The target is a CARD domain-containing protein from the fish group Percomorphaceae, possibly a single domain of a longer protein. Its sequence: MLSFVRTQFISRVSEPVLRKLLDKLLERGVITDDEMDLAGTASRADKARAVIDTVRRKGSEASSALISALCEEDRCLSTELNLTPQRT

The binder is an antibody Fv, numbered sequentially along each chain. Its starting sequence: VH: EVQLVESGGGLVQPGGSLRLSCAASGYTITSYNMNWVRQAPGKGLEWVGMILRYRGTTRYNQKFKDRFTISVDKSKNTLYLQMNSLRAEDTAVYYCARLRNEFMNIGLDYWGQGTLVTVSS VL: DIQMTQSPSSLSASVGDRVTITCRASKTINKFLAWYQQKPGKAPKLLIYSASTLQSGVPSRFSGSGSGTDFTLTISSLQPEDFATYYCQQNFETPYTFGQGTKVEIK

Predicted complex (target, then binder):
Amino acid sequence: MLSFVRTQFISRVSEPVLRKLLDKLLERGVITDDEMDLAGTASRADKARAVIDTVRRKGSEASSALISALCEEDRCLSTELNLTPQRT
Amino acid sequence: EVQLVESGGGLVQPGGSLRLSCAASGYTITSYNMNWVRQAPGKGLEWVGMILRYRGTTRYNQKFKDRFTISVDKSKNTLYLQMNSLRAEDTAVYYCARLRNEFMNIGLDYWGQGTLVTVSS
Amino acid sequence: DIQMTQSPSSLSASVGDRVTITCRASKTINKFLAWYQQKPGKAPKLLIYSASTLQSGVPSRFSGSGSGTDFTLTISSLQPEDFATYYCQQNFETPYTFGQGTKVEIK
Repeated sequence: MLSFVRTQFISRVSEPVLRKLLDKLLERGVITDDEMDLAGTASRADKARAVIDTVRRKGSEASSALISALCEEDRCLSTELNLTPQRT
Repeated sequence: EVQLVESGGGLVQPGGSLRLSCAASGYTITSYNMNWVRQAPGKGLEWVGMILRYRGTTRYNQKFKDRFTISVDKSKNTLYLQMNSLRAEDTAVYYCARLRNEFMNIGLDYWGQGTLVTVSS
Repeated sequence: DIQMTQSPSSLSASVGDRVTITCRASKTINKFLAWYQQKPGKAPKLLIYSASTLQSGVPSRFSGSGSGTDFTLTISSLQPEDFATYYCQQNFETPYTFGQGTKVEIK
């Protein structure tokens, strides 16, 4: 699901939105403390890569969690990427 | 064996302050997100706030934000709730609870027995 | 804040009955829902997390289902020790809000 939008997510997601996404992913148990620290020191584009690739590597539930968080924090971008929260 | 024991409750006048303690045993308190939950007499449960294991970041129910402060002393393995400017409506049993947060499996898996705070003249 | 609405507020049932309690979230919370049991004078006890996963040590007669906004706790065969108040709680976003509770009385 996220594989189709990877390039556009990385190019278009803003730094403030990425920070909010990281907070939600951490609090929802999607990413570990170490993953949060590693992403937090990266540039905007590398932070976006870390977020989407880490989540994709962890499977479909983790990917759905990122989509949910993005829909919450940047509805315009989630709409433009044709992303909607998945039911599981 | 994981145990949480609250203390520091009691009678306090409106406008007063009180610090609650939650002593943890059987695990390291900074390895989990620790929470305060309260229950007014005859009422339901209300989440007060938490302190995250990640850098000690705090989150509060906004109705308490400027009056209540959550902190941890790792050396004493103890969670604290500092309550200021107390009001009658803050009368409740206060519980500390440990948040399980593992691969999106989230729930308050261990609770203390609670400590009663009574705010009255 | 996400509001959690439980139904019913109370119920009475006989030993052996199938009991169903529902919980509705004011917005989608995926599977970030927990169920707790609280007996009079005691702290709550975690029964179910992630909507449907049973906490260790909880009898298998308890089960949970649902995703999104509508969730159900089921007790397949009510026992005398199940007299308690049951709460759902969302842990999708802070503040982690509870439902108002459902009191289960044994006839």

The site is largely helical and rich in charge, taking in target residues L26 to V30, D33, M36 and D37, and a stretch from K58 to E72. Below, binder residues carry a heavy-chain or light-chain label, and all others belong to the target. Nothing here is measured in a laboratory: structures and outcomes alike are computed. Each candidate is made from the working design, the best so far, and compared with it.

Light-chain F32 and F92 both lie against target R28, and the latter also touches E72 and hydrogen-bonds to R28 through its backbone. How does a candidate with light-chain F32Y and F92Y compare with the start in predicted affinity?

Result: It outperforms the start and becomes the working design. Light-chain Y32 adds a hydrogen bond to the R28 backbone, and light-chain Y92 adds bonds to R28 and E72, though light-chain N30 loses its bond to S68. Tyrosine probably suits this charged patch by keeping the ring while adding a hydroxyl.

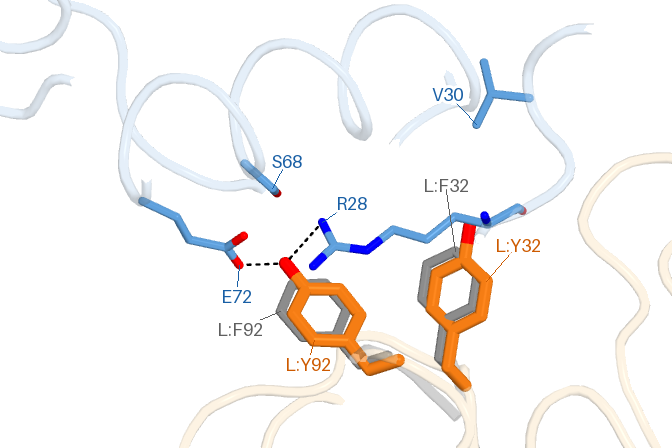
Light-chain F32Y and F92Y near R28, V30, S68 and E72, with old side chains gray, new ones orange and target residues blue. These views use one predicted model apiece and draw its polar contacts as dashes; the description keeps to bonds found in a majority of the models.

Heavy-chain Y54 rests on L26, D33, M36 and D37 and hydrogen-bonds to D37, while light-chain Y92 bonds to R28 and E72. Is a candidate with heavy-chain Y54F and light-chain Y92N predicted to bind more tightly?

Result: No, far less tightly, and it has no reliable pose. One substitution removes a bonding hydroxyl and the other a whole ring, so either could be responsible.

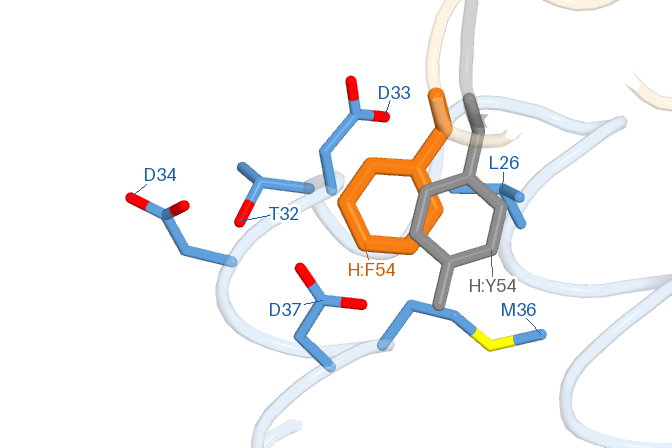
Heavy-chain Y54F laid onto the earlier pose, near L26, D33, M36 and D37.

Heavy-chain M104 touches V30 and E61 and makes a backbone hydrogen bond with G29. Does heavy-chain M104L, with light-chain Y92F beside R28 and E72, strengthen the modelled hold?

Result: No, it gets much weaker, and the binder cannot be placed with confidence. Branched leaucine-type packing may fit less well than flexible methionine, and the lost hydroxyl may add to the cost.

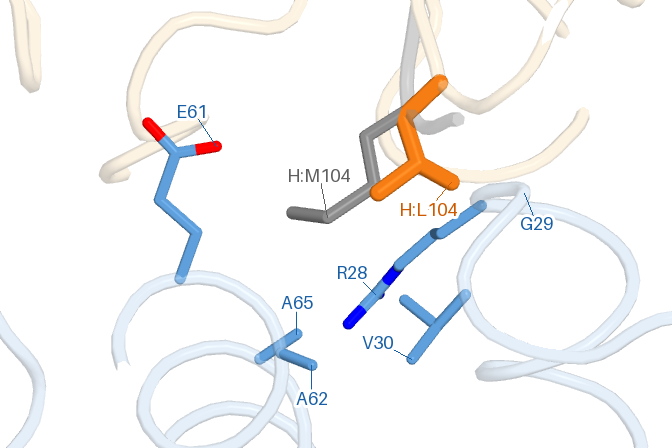
Heavy-chain M104L superimposed on the earlier pose, near G29, V30, E61 and A62.

Light-chain K27 forms a salt bridge with E72, and light-chain Y32 lies on R28 and bonds to its backbone. If we swap in light-chain K27R and Y32D, does the predicted hold change?

Result: Yes, it loses a great deal, and the pose is uncertain. Arginine keeps the positive charge, so the missing ring is the likelier cause, even though aspartate could in principle attract R28.

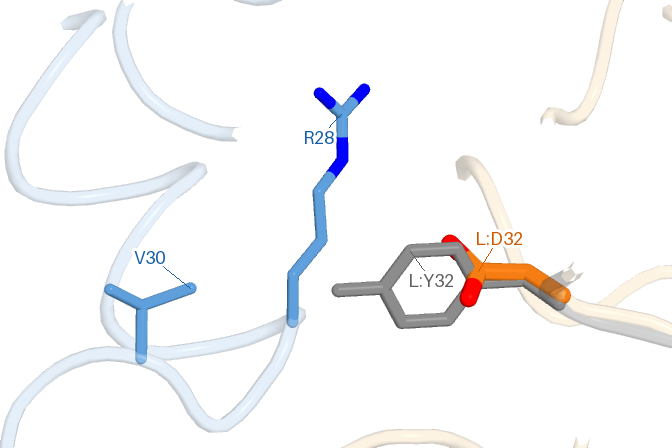
Light-chain Y32D laid onto the earlier pose, beside R28 and V30.

What does heavy-chain M104L, at the contact with G29, V30 and E61, do to predicted affinity when joined by light-chain Y32F, at the contact with R28?

Result: It reduces it sharply, leaving no trustworthy pose. Both candidates with this leucine fare badly, but each also gives up a hydroxyl, so the cause stays unresolved.

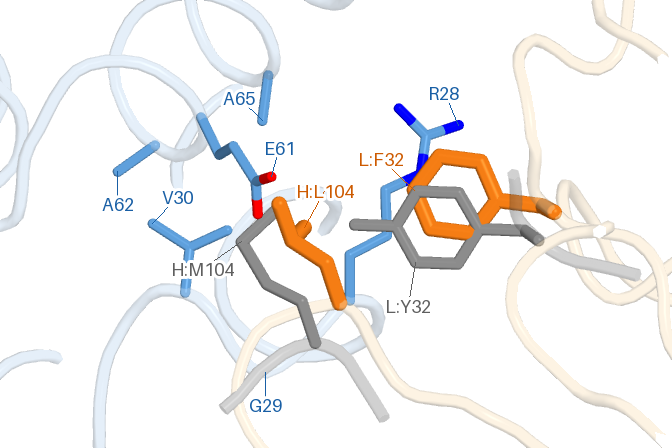
Heavy-chain M104L and light-chain Y32F, with R28, G29, V30, E61, A62 and A65.

Light-chain N30 now only grazes S68 and Q86. How does light-chain N30L compare with the working design in predicted affinity?

Result: It does better and is carried forward. The leucine settles on A65, while heavy-chain M104 regains contact with A62 and light-chain E93 forms a salt bridge with R28. A nonpolar side chain seems to suit this alanine surface better than an underused amide.

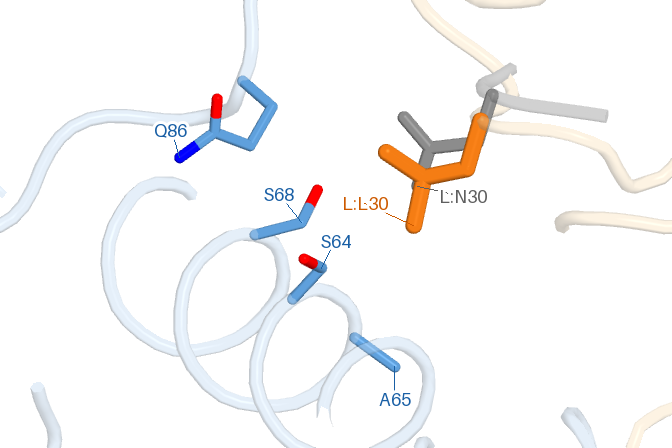
Light-chain N30L near S64, A65, S68 and Q86.

Heavy-chain Y54 covers the patch from L26 to D37, and heavy-chain N101 hydrogen-bonds to the E27 backbone. With heavy-chain Y54A and N101A, is binding expected to be tighter?

Result: No, far looser, with no dependable pose. Alanine can supply neither the ring's broad contact nor the amide's bond, and the two losses cannot be separated here.

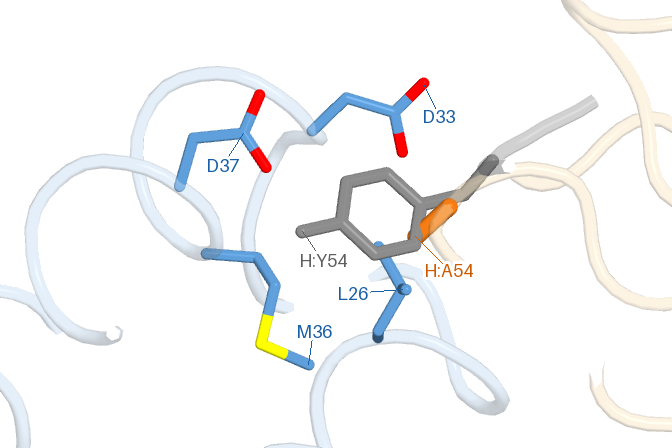
Heavy-chain Y54A with L26, D33, M36 and D37.

Heavy-chain M104 now nestles against V30, E61 and A62. Does heavy-chain M104D alone strengthen predicted binding?

Result: No, binding gets much weaker, and no convincing pose emerges. A short, charged side chain probably forfeits nonpolar packing and is repelled by E61.

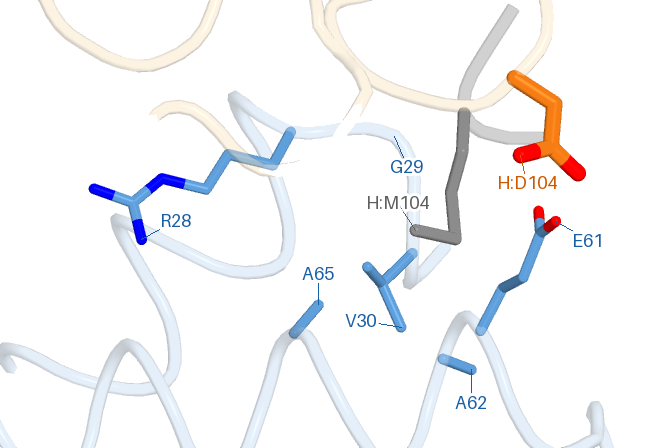
Heavy-chain M104D set on the earlier pose, near V30, E61 and A62.

Light-chain K31 only brushes E61, which heavy-chain M104 also touches along with V30 and A62. If we swap in heavy-chain M104W and light-chain K31Y, does the modelled hold differ?

Result: Yes, it falls steeply, and the placement is unreliable. Tryptophan may be too bulky, which would fit a site sensitive to shape as well as polarity, but the lysine's loss may also matter.

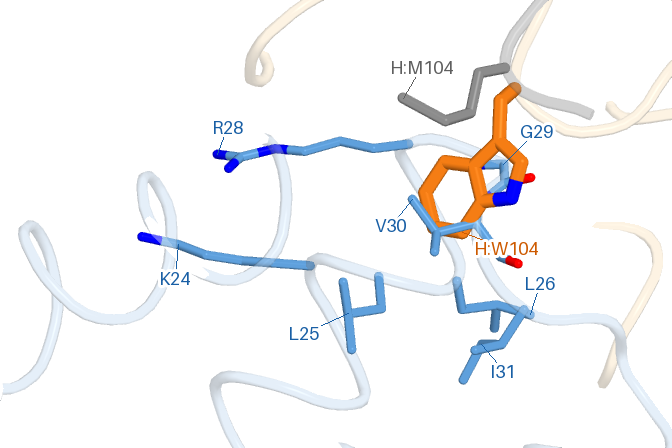
Heavy-chain M104W laid onto the earlier pose, near L26, R28, G29 and V30.

Heavy-chain L52 leans on target E27. What does heavy-chain L52F do to predicted affinity?

Result: It lowers it greatly, and the complex has no clear pose. Both residues are nonpolar, so the larger, rigid ring is probably a poor fit.

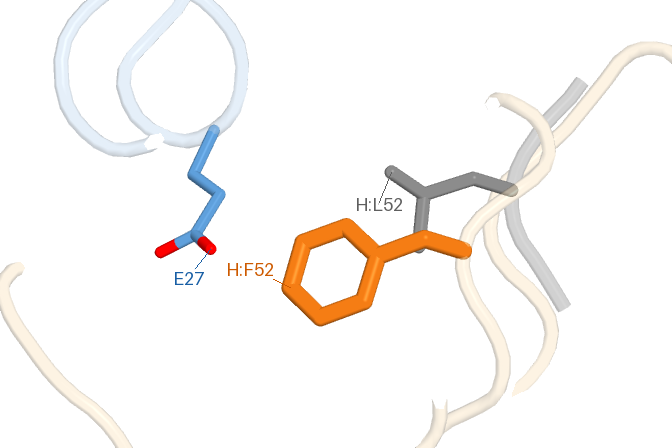
Heavy-chain L52F beside E27.

Light-chain L30 sits on A65, and light-chain Y92 now hydrogen-bonds to R28, S68 and E72. How does a candidate with light-chain L30F and Y92F compare in predicted affinity?

Result: It falls far short, without a credible pose. Phenylalanine cannot make the tyrosine's side-chain bonds, and a ring may also crowd A65.

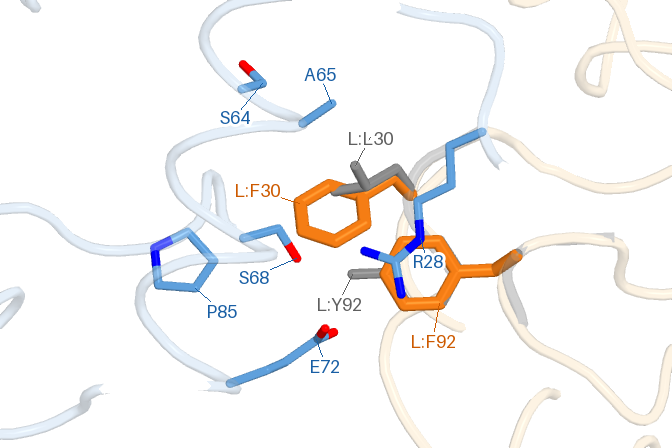
Light-chain L30F and Y92F overlaid on the earlier pose, near R28, A65, S68 and E72.

Heavy-chain R59 forms a salt bridge with E27, and heavy-chain Y54 packs around M36 and bonds to D37. Are heavy-chain Y54H and R59N together predicted to tighten binding?

Result: No, they loosen it greatly, and the pose is in doubt. The smaller ring may cover its patch poorly, while asparagine gives up the charge pairing.

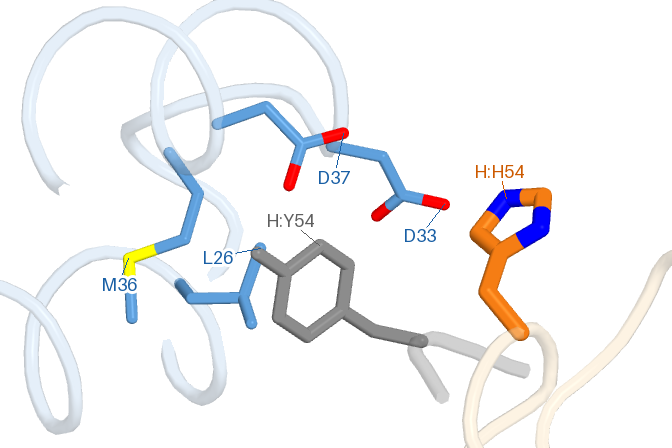
Heavy-chain Y54H laid onto the earlier pose, near L26, D33, M36 and D37.

Heavy-chain R53 pairs with D33, and heavy-chain N101 bonds to the E27 backbone. Do heavy-chain R53K and N101I strengthen the computed hold?

Result: Yes, and both join the working design. Lysine keeps the salt bridge, while isoleucine only skims E27 and G29, so the amide's bond appears dispensable. Heavy-chain F103 gains contact with V30, and heavy-chain M104 loses its backbone bond to G29. The loop may settle more favorably, but neither substitution can be credited alone.

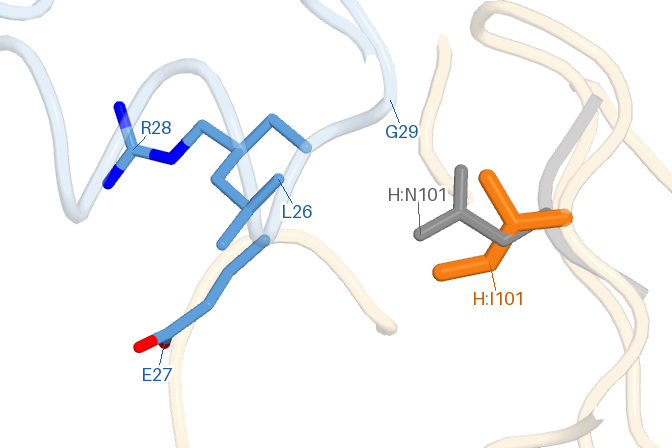
Heavy-chain N101I near L26, E27, R28 and G29.

Heavy-chain G56 has no lasting contact with the target, and light-chain E93 pairs with R28 while lying near the like-charged E72. If we swap in heavy-chain G56L and light-chain E93D, does the predicted hold change?

Result: Yes, it holds on better, and both are kept. The leucine makes no stable contact either, and the aspartate has the same partners as before, so the contacts do not explain the gain.

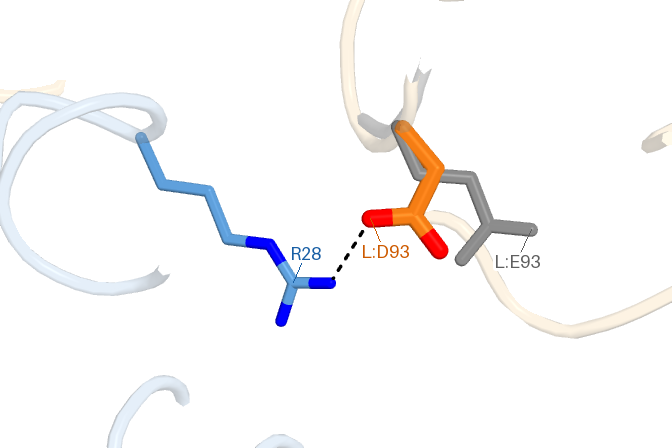
Light-chain E93D beside R28.

Heavy-chain R55 forms a salt bridge with D37, as light-chain D93 does with R28. What do heavy-chain R55H and light-chain D93E do to predicted affinity?

Result: They reduce it. Glutamate still pairs with R28, but histidine, shorter and mostly neutral, hardly reaches D37. Also lost are the contacts of heavy-chain F103 with V30, light-chain K31 with E61 and light-chain Y92 with S68. The broken D37 bridge is a plausible cause, though the return to glutamate may contribute.

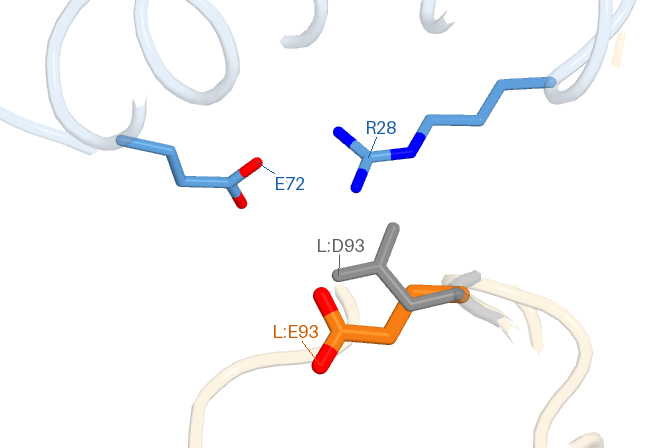
Light-chain D93E near R28 and E72.

In the working design, light-chain K31 makes a salt bridge with E61, and light-chain Y32 still lies on R28. How does a candidate with light-chain K31Y and Y32D compare in predicted affinity?

Result: It falls well behind and finds no secure pose. Giving up a charge pair and an aromatic contact together probably undermines this loop's hold.

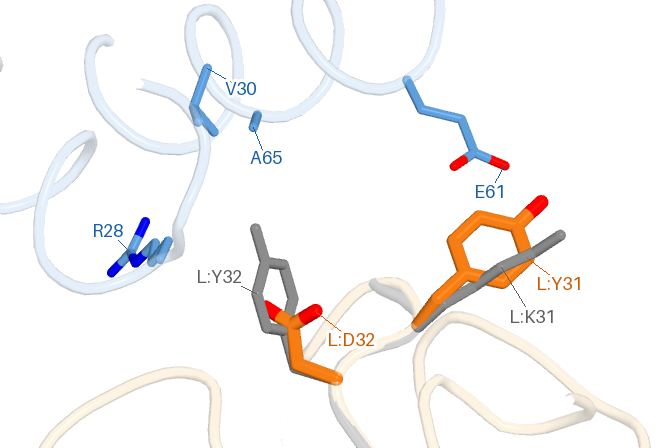
Light-chain K31Y and Y32D placed on the earlier pose, near R28, V30, E61 and A65.

Heavy-chain Y54 touches the acidic D33 and D37 as well as L26 and M36, and light-chain Y32 contacts R28. Is a candidate with heavy-chain Y54R and light-chain Y32N predicted to bind more tightly?

Result: No, far less tightly. The arginine keeps contact with L26 and M36 and bridges to both aspartates, but heavy-chain R55 loses its own bridge to D37, and the asparagine makes no sustained contact. The arginines may compete for D37, while R28 loses a ring to lie against.

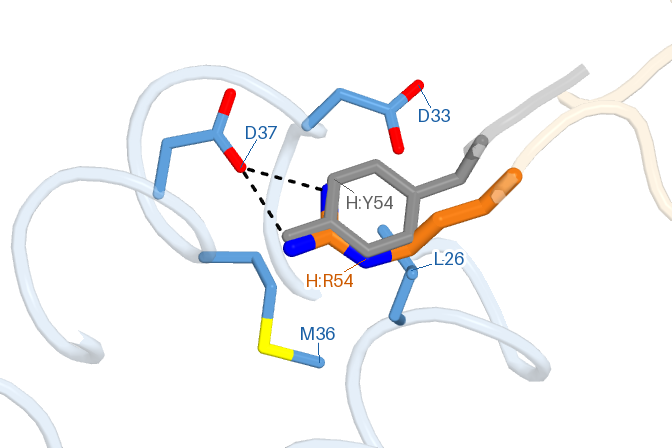
Heavy-chain Y54R among L26, D33, M36 and D37.

The best design overall carries heavy-chain R53K, G56L and N101I with light-chain N30L, F32Y, F92Y and E93D. It is predicted to bind far better than the start, with a confidently modelled interface. Its sequence: VH: EVQLVESGGGLVQPGGSLRLSCAASGYTITSYNMNWVRQAPGKGLEWVGMILKYRLTTRYNQKFKDRFTISVDKSKNTLYLQMNSLRAEDTAVYYCARLRIEFMNIGLDYWGQGTLVTVSS VL: DIQMTQSPSSLSASVGDRVTITCRASKTILKYLAWYQQKPGKAPKLLIYSASTLQSGVPSRFSGSGSGTDFTLTISSLQPEDFATYYCQQNYDTPYTFGQGTKVEIK

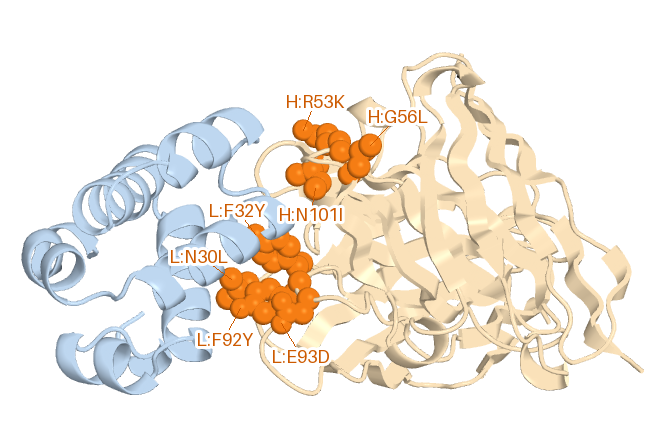
The whole final complex, with the target pale blue, the binder pale orange and side chains that differ from the start as orange spheres.

The predictions favor surrounding target R28 with tyrosines at light-chain 32 and 92, a nonpolar heavy-chain I106 and an acidic residue at light-chain 93. They favor tyrosine at heavy-chain 54, where a ring can cover L26 and M36 while a hydroxyl reaches D37. The target's acids are met by positive side chains: heavy-chain K53 at D33, heavy-chain R55 at D37, heavy-chain R59 at E27, light-chain K31 at E61 and light-chain K27 at E72. The surface around V30, A62 and A65 takes nonpolar packing from heavy-chain F103, heavy-chain M104 and light-chain L30.

The clearest things to avoid, each tested alone, are aspartate at heavy-chain 104 and phenylalanine at heavy-chain 52. Evidence from paired substitutions is less certain, but the predictions also disfavor other replacements of that methionine, changes to any of the three tyrosines, and trading salt-bridging residues for neutral ones.